Engineer: The target is a P-II family nitrogen regulator from Aeriscardovia sp.: MMMVEAIVRVEKLEEVKKCMAGLGINGFTISSCFGYGEEEGPREEYRGRRYDSDLIERMKVEVVCGSVEEATAISSSLSDALSTGRPGDGMVFSFPLSSYSKIRK

The starting binder is a nanobody, numbered sequentially along its chain: QVQLVESGGGLVQAGGSLRLSCTASGRTSILNAVAWFRQAPGKEREFLATVNAYDGATYYMDSVKGRFTISRDKGKNTVYLQMDSLKPEDTAVYYCTAFSYLEDPETYWGQGTQVTVSS

Co-folded model of the target and the binder:
Amino acid sequence: MMMVEAIVRVEKLEEVKKCMAGLGINGFTISSCFGYGEEEGPREEYRGRRYDSDLIERMKVEVVCGSVEEATAISSSLSDALSTGRPGDGMVFSFPLSSYSKIRK
Amino acid sequence: QVQLVESGGGLVQAGGSLRLSCTASGRTSILNAVAWFRQAPGKEREFLATVNAYDGATYYMDSVKGRFTISRDKGKNTVYLQMDSLKPEDTAVYYCTAFSYLEDPETYWGQGTQVTVSS
Repeated sequence: MMMVEAIVRVEKLEEVKKCMAGLGINGFTISSCFGYGEEEGPREEYRGRRYDSDLIERMKVEVVCGSVEEATAISSSLSDALSTGRPGDGMVFSFPLSSYSKIRK
Repeated sequence: QVQLVESGGGLVQAGGSLRLSCTASGRTSILNAVAWFRQAPGKEREFLATVNAYDGATYYMDSVKGRFTISRDKGKNTVYLQMDSLKPEDTAVYYCTAFSYLEDPETYWGQGTQVTVSS
């Protein structure tokens, strides 16, 4: 069991949906989060107490999958679909889960 | 269990075309998607394209988009990879894979088929 977790631009939701559709993934989790220290331009006021401008809103996407190969397909698809080549494209992680279960019995 | 068998590999000249087939047998109704990977000598395995097992939605990596087409024949439990405008760098072993969510999530692999593109 693998988790794929991506932290990406909030406006990229439709591109994420397209990747998931091709992979037959009907269920994934999206949450709002904020990145600290990520910038797309000059940092002229980072230490000048423009403290709310240090937080950049991101979308976190989480998908559980069955194998490293499936995680590779998901991660590769997301990276390919979401890349602009500019700072702020985000990151994708994958890692093994020691266990998982449905809460509903 | 699901078994996957690839076929259609071979030798082709640059600029040529090949059509790979992946036939699934067993409990194929549990499959969510079928994908193609390849592995060239000395390189990491590369994901290429996928097709949704239910509605036929597809996704392609940019490296093959426009040259490769994934499709399926519902009646034959077969997925195809049409490869056009082949280049020597497309030389690899091509693997069919399938993903399932209906039981504990699993991935099924074919044995692979060799594609060799001569210059």

Where does it sit?

Analyst: The structures and binding outcomes here are all computed, not measured. The nanobody's CDR1 and CDR2 meet the target's Ala21 to Gly24, where a helix ends in a loop. Its framework lies along the target helix carrying Glu69 to Ala81, and CDR3 reaches the target's Met1, Ser67 and Glu70. Each round is compared with the reference, the best design so far.

Engineer: What happens in round 1, with A57L in CDR2 and P105I in CDR3?

Analyst: The pair is predicted to diminish binding sharply. Binder Ala57 rests on target Ala21, and binder Pro105 on target Met1. The variant has no reliable pose, and this round cannot separate the two replacements. The start remains the reference.

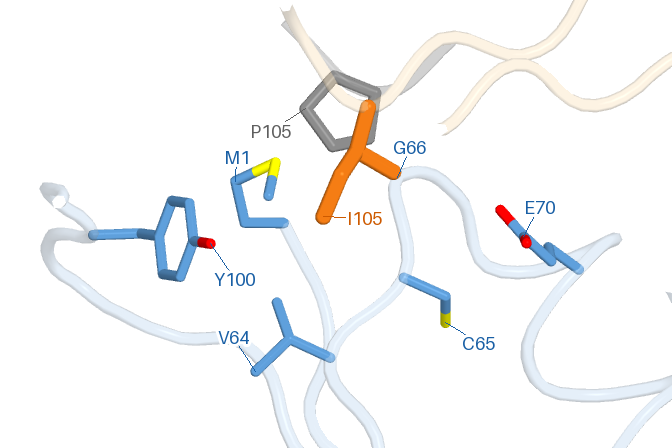
P105I near target Met1 and Cys65, with the old side chain gray, the new one orange and target residues blue. Dashes in these pictures mark polar contacts in a single prediction; the text goes by what most predictions agree on, which may be fewer bonds.

Engineer: And round 2, A33M in CDR1 with F99E in CDR3?

Analyst: They are predicted to diminish binding greatly, leaving the pose uncertain. Binder Ala33 sits against target Leu23, and binder Phe99 against target Glu69 and Glu70. Methionine may crowd the first spot, or glutamate may be repelled from the second.

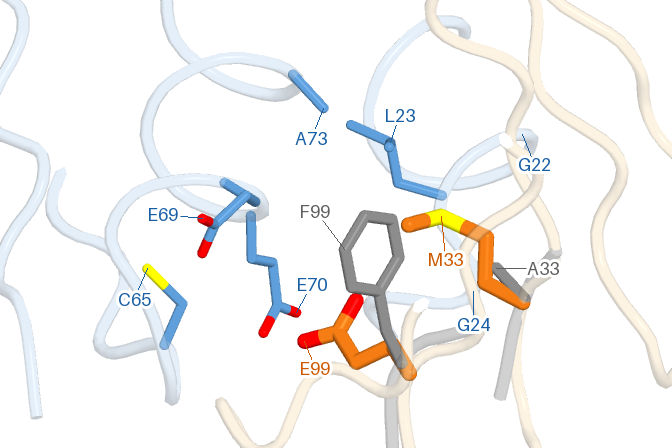
A33M and F99E, laid onto the reference pose, near target Leu23, Glu69 and Glu70.

Engineer: Round 3 is V34I, in CDR1.

Analyst: That is predicted to diminish binding heavily, and no dependable pose emerges. Binder Val34 has no lasting contact with the target, so the interface offers no explanation.

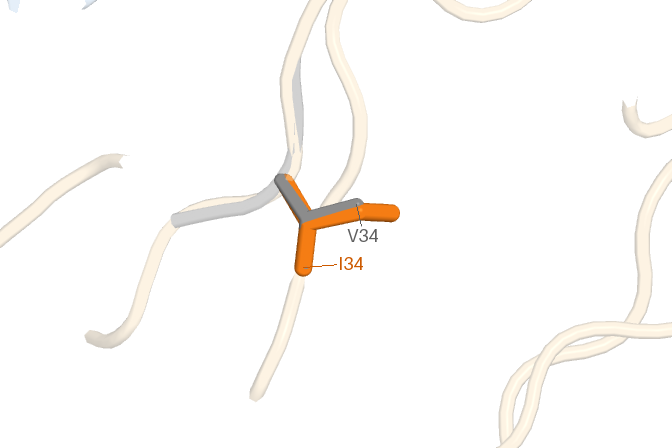
V34I, laid onto the reference pose, with no target residue close enough to draw.

Engineer: What about V51P, in CDR2, for round 4?

Analyst: Proline there is predicted to diminish binding severely. Binder Val51 only grazes target Gly22, but its neighbors Thr50 and Asn52 both hydrogen bond to that glycine's backbone. The variant's placement is uncertain; proline may distort the stretch that aligns them.

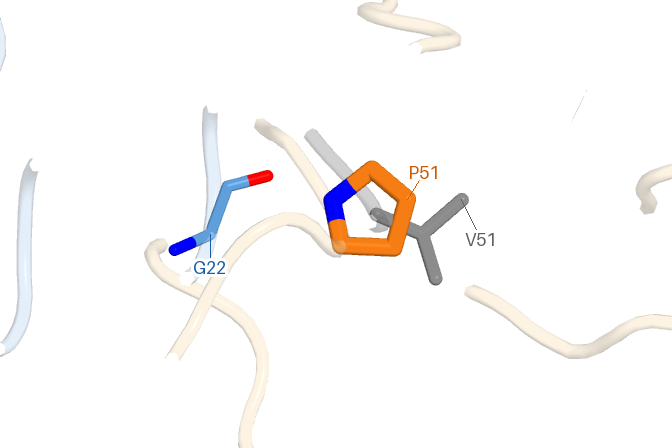
V51P, laid onto the reference pose, beside target Gly22.

Engineer: Round 5 takes A57L alone.

Analyst: Even alone, it is predicted to diminish binding sharply, with no settled pose. Leucine may be too bulky where the binder's alanine meets target Ala21.

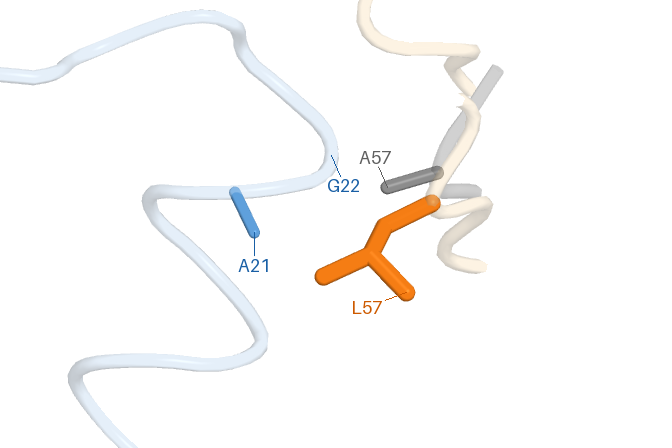
A57L, laid onto the reference pose, near target Ala21 and Gly22.

Engineer: How does D104R, in CDR3, fare in round 6?

Analyst: It is predicted to boost binding greatly, and becomes the reference. Binder Asp104 has no stable contact, whereas arginine lies against target Tyr100. Binder Phe47 also gains target Leu23, and binder Pro105 gains target Cys65. The long side chain plausibly suits the aromatic ring and helps seat the loop.

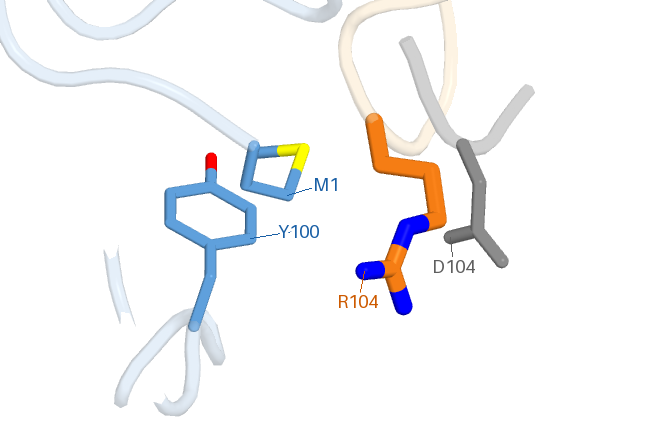
D104R near target Tyr100 and Met1.

Engineer: With Arg104 carried forward, round 7 makes P105Y.

Analyst: This is predicted to diminish binding markedly. Binder Pro105 nestles among target Met1, Val64, Cys65 and Tyr100, and the tyrosine variant finds no trustworthy pose. The loop as it stands may not accommodate the larger ring.

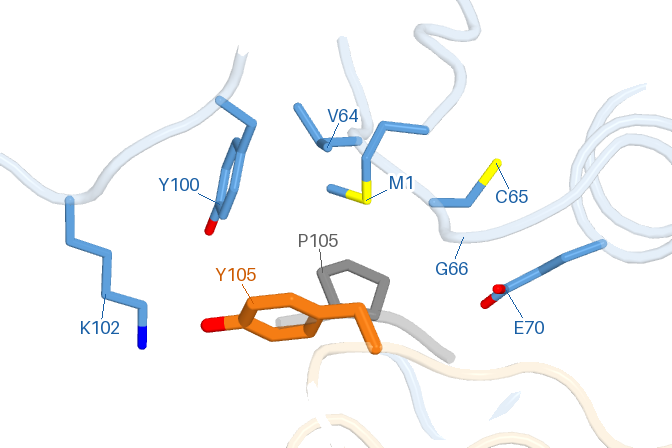
P105Y, laid onto the reference pose, near target Met1, Val64, Cys65 and Tyr100.

Engineer: Round 8 is N32D, in CDR1.

Analyst: The replacement is predicted to diminish binding steeply, and the pose becomes doubtful. Binder Asn32 touches target Gly24 and hydrogen bonds to its backbone. Aspartate's side chain cannot donate such a bond and brings a charge, either of which could matter.

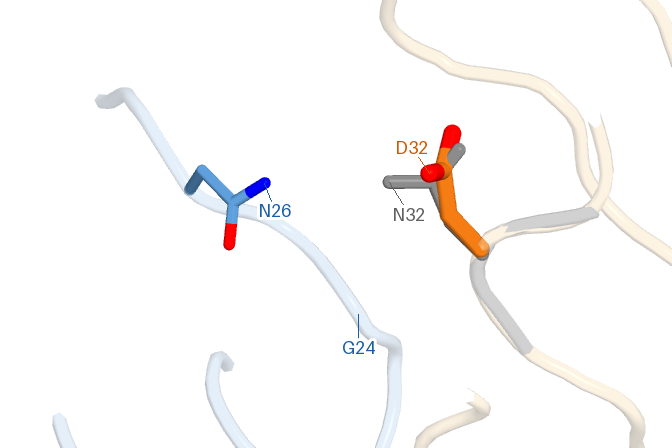
N32D, laid onto the reference pose, near target Gly24 and Asn26.

Engineer: What if round 9 pairs N32D with Y101R, in CDR3?

Analyst: Together they are predicted to diminish binding greatly. Binder Asp32 still touches target Gly24, without the hydrogen bond. Binder Tyr101 covers target Gly24, Ile25 and Glu70 and hydrogen bonds to Glu70; arginine keeps Ile25, forms a salt bridge with Glu70 and bonds to the backbone of target Val64. Binder Pro105 loses target Cys65. The salt bridge does not rescue the design, though arginine's own effect is unknown.

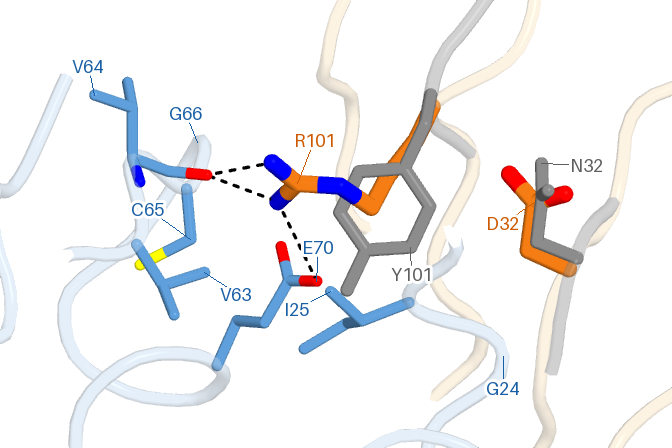
N32D and Y101R near target Gly24, Ile25, Val64 and Glu70.

Engineer: Round 10 brings E103V, in CDR3.

Analyst: Valine is predicted to diminish binding considerably, with no convincing pose. Binder Glu103 only skims target Tyr100 and Lys102. Its charge may complement that lysine, but the contacts are too faint to say.

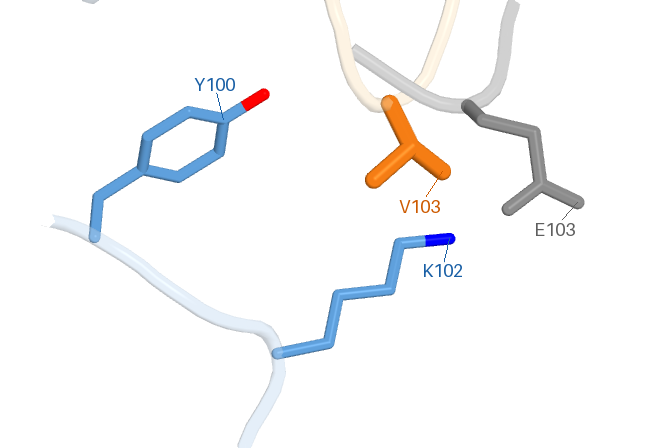
E103V near target Tyr100 and Lys102.

Engineer: And N52S with Y59N, both in CDR2, in round 11?

Analyst: The combination is predicted to diminish binding heavily. Binder Ser52 keeps the backbone pairing with target Gly22 but lacks asparagine's hydrogen bond to target Ala21. Binder Tyr59 packs against target Cys19, Ser77 and Ala81 and hydrogen bonds to Ser77, Asp80 and Ala81; asparagine instead bonds to the Cys19 backbone and touches Gly22. Binder Phe47 also loses target Leu23 and Ser76. Despite new contacts elsewhere, the shorter side chains seem to loosen the grip, though neither is isolated.

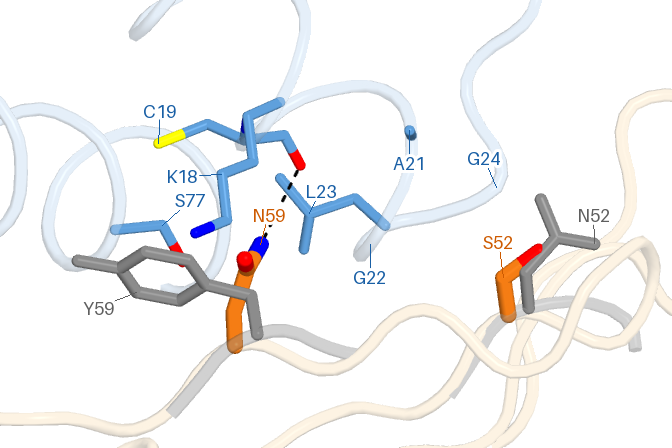
N52S and Y59N near target Cys19, Ala21, Gly22 and Ser77.

Engineer: Round 12 is A33I.

Analyst: Isoleucine is predicted to diminish binding sharply and gives no firm pose. The space between binder Ala33 and target Leu23 may fit little more than a methyl group.

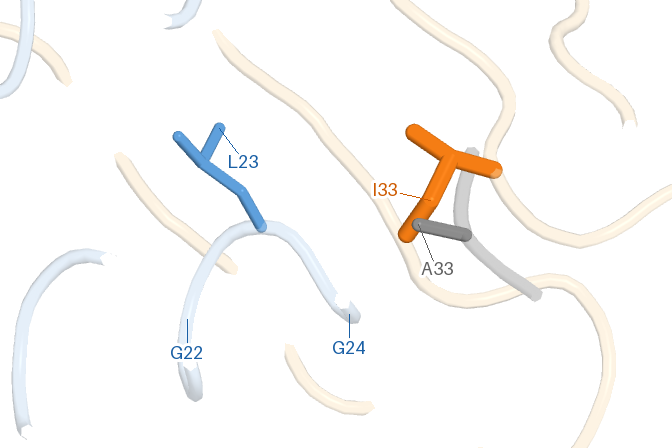
A33I near target Gly22, Leu23 and Gly24.

Engineer: What does E103L do in round 13?

Analyst: It is predicted to diminish binding greatly. Leucine still brushes target Lys102 but no longer Tyr100, too little change to explain the result. Like valine, it removes the binder's charge there.

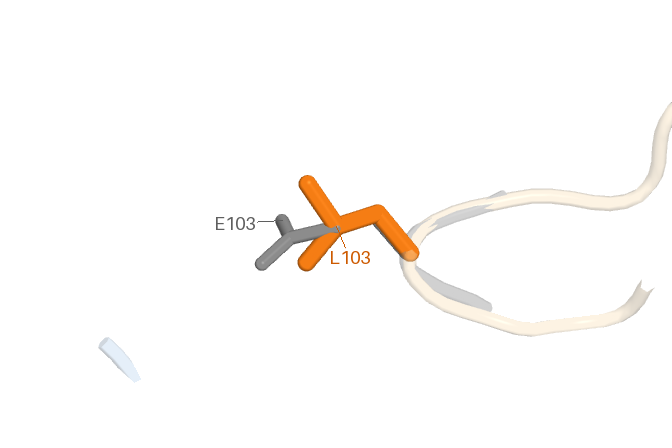
E103L, with no target residue close enough to draw.

Engineer: And A57G in round 14?

Analyst: Glycine is predicted to diminish binding severely. The packing against target Ala21 gives way to a glancing touch on Gly22, and binder Asn52 loses its backbone pairing with that glycine, although binder Leu102 gains a backbone hydrogen bond to target Lys102. Taken with the leucine result, this suggests alanine is about the size that fits.

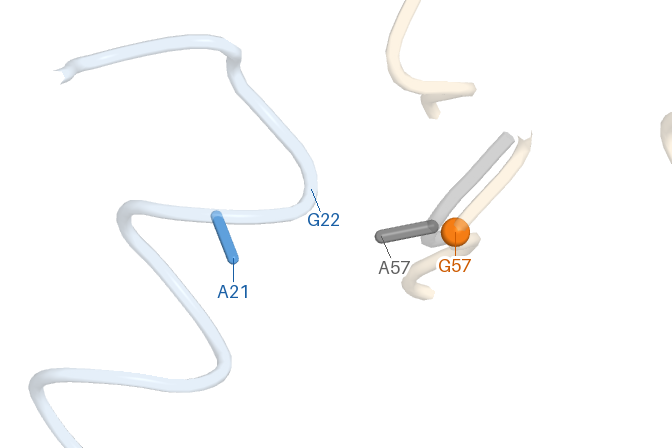
A57G near target Ala21 and Gly22.

Engineer: Round 15 combines A33Y and E103W.

Analyst: These are predicted to diminish binding steeply, and no clear pose results. Tyrosine may crowd target Leu23, while tryptophan removes the charge near target Lys102. Either could be responsible.

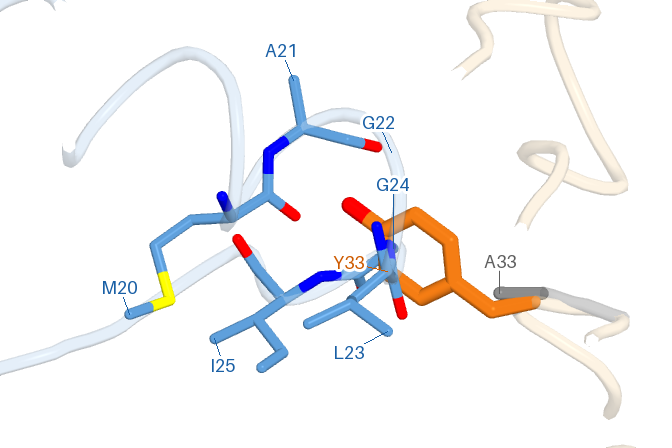
A33Y, laid onto the reference pose, near target Gly22, Leu23 and Gly24.

Engineer: How about F99K in round 16?

Analyst: Lysine is predicted to diminish binding markedly, with an unresolved pose. Binder Phe99 lies against target Glu70, so an opposite charge looks attractive. Yet variants with either charge fare poorly, which suggests the ring's packing matters more.

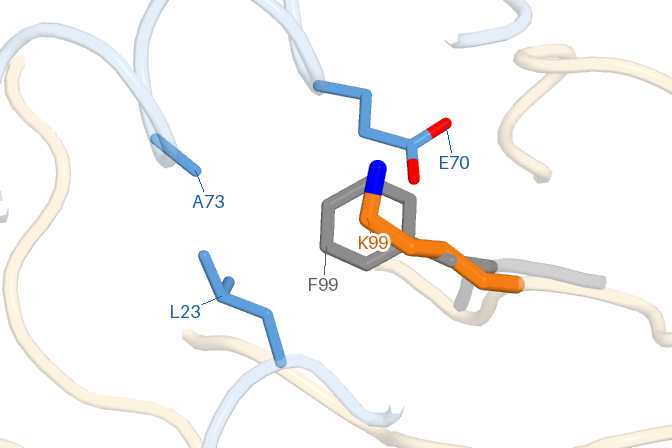
F99K, laid onto the reference pose, near target Leu23, Glu70 and Ala73.

Engineer: Round 17 has D55G in CDR2 and T107S in CDR3.

Analyst: The two are predicted to diminish binding greatly, leaving no credible pose. Binder Asp55 makes no persistent contact, while binder Thr107 touches and hydrogen bonds to target Ser67. Losing threonine's methyl or loosening CDR2 with glycine could each contribute.

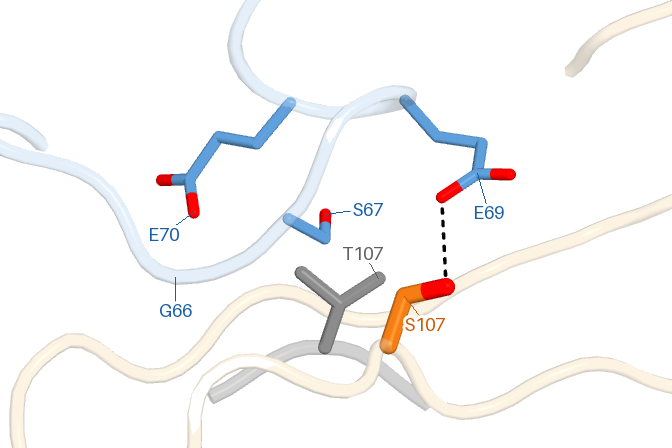
T107S near target Gly66, Ser67 and Glu70.

Engineer: What comes of L102G with P105Y, both in CDR3, in round 18?

Analyst: This pair is predicted to boost binding, and becomes the reference. Binder Leu102 only grazes target Lys102, and glycine makes no regular contact. Binder Tyr105 keeps all of proline's partners and adds target Gly66. Binder Phe99 regains target Glu69, and binder Tyr101 gains a hydrogen bond to the backbone of target Leu23, while binder Asn32 lets go of target Gly24. Since P105Y alone fares badly, glycine may give the loop the freedom to seat the ring. L102G is untested alone.

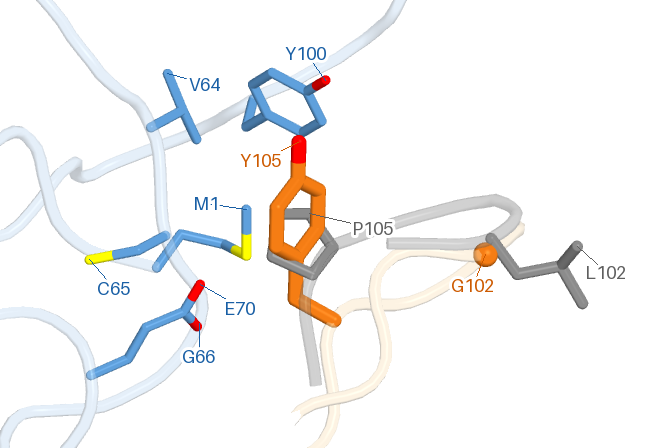
L102G and P105Y, with target Met1, Val64, Cys65, Gly66 and Tyr100.

Engineer: Which design is best overall?

Analyst: The one carrying L102G, D104R and P105Y, which together are predicted to boost binding greatly over the start, with a confidently modelled interface: QVQLVESGGGLVQAGGSLRLSCTASGRTSILNAVAWFRQAPGKEREFLATVNAYDGATYYMDSVKGRFTISRDKGKNTVYLQMDSLKPEDTAVYYCTAFSYGERYETYWGQGTQVTVSS

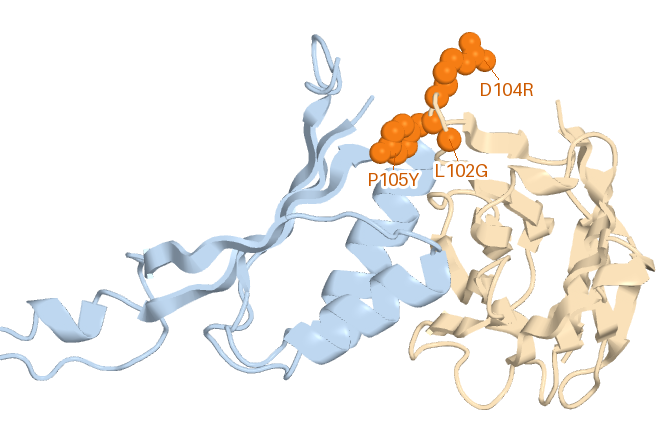
The final complex, with the target pale blue, the binder pale orange and side chains that differ from the start as orange spheres.

Engineer: So what does this target want from a binder?

Analyst: The predictions favor a close fit around the target's Ala21 to Leu23, with alanines at binder positions 33 and 57 and hydrogen bonds from binder Thr50 and Asn52 to the target backbone. Along the target's Glu69 to Ala81 helix, they favor keeping the binder's aromatic Phe37, Phe47, Tyr59, Phe99 and Tyr101, with Thr107 bonding to nearby target Ser67. Near target Met1, Cys65 and Tyr100, they favor arginine at binder position 104, and tyrosine at 105 when glycine occupies 102.

On the binder, they disfavor bulk at 33 or 57, glycine at 57, proline at 51, aspartate at 32 and charge at 99. They also favor keeping Val34 and Glu103, although neither has much contact with the target.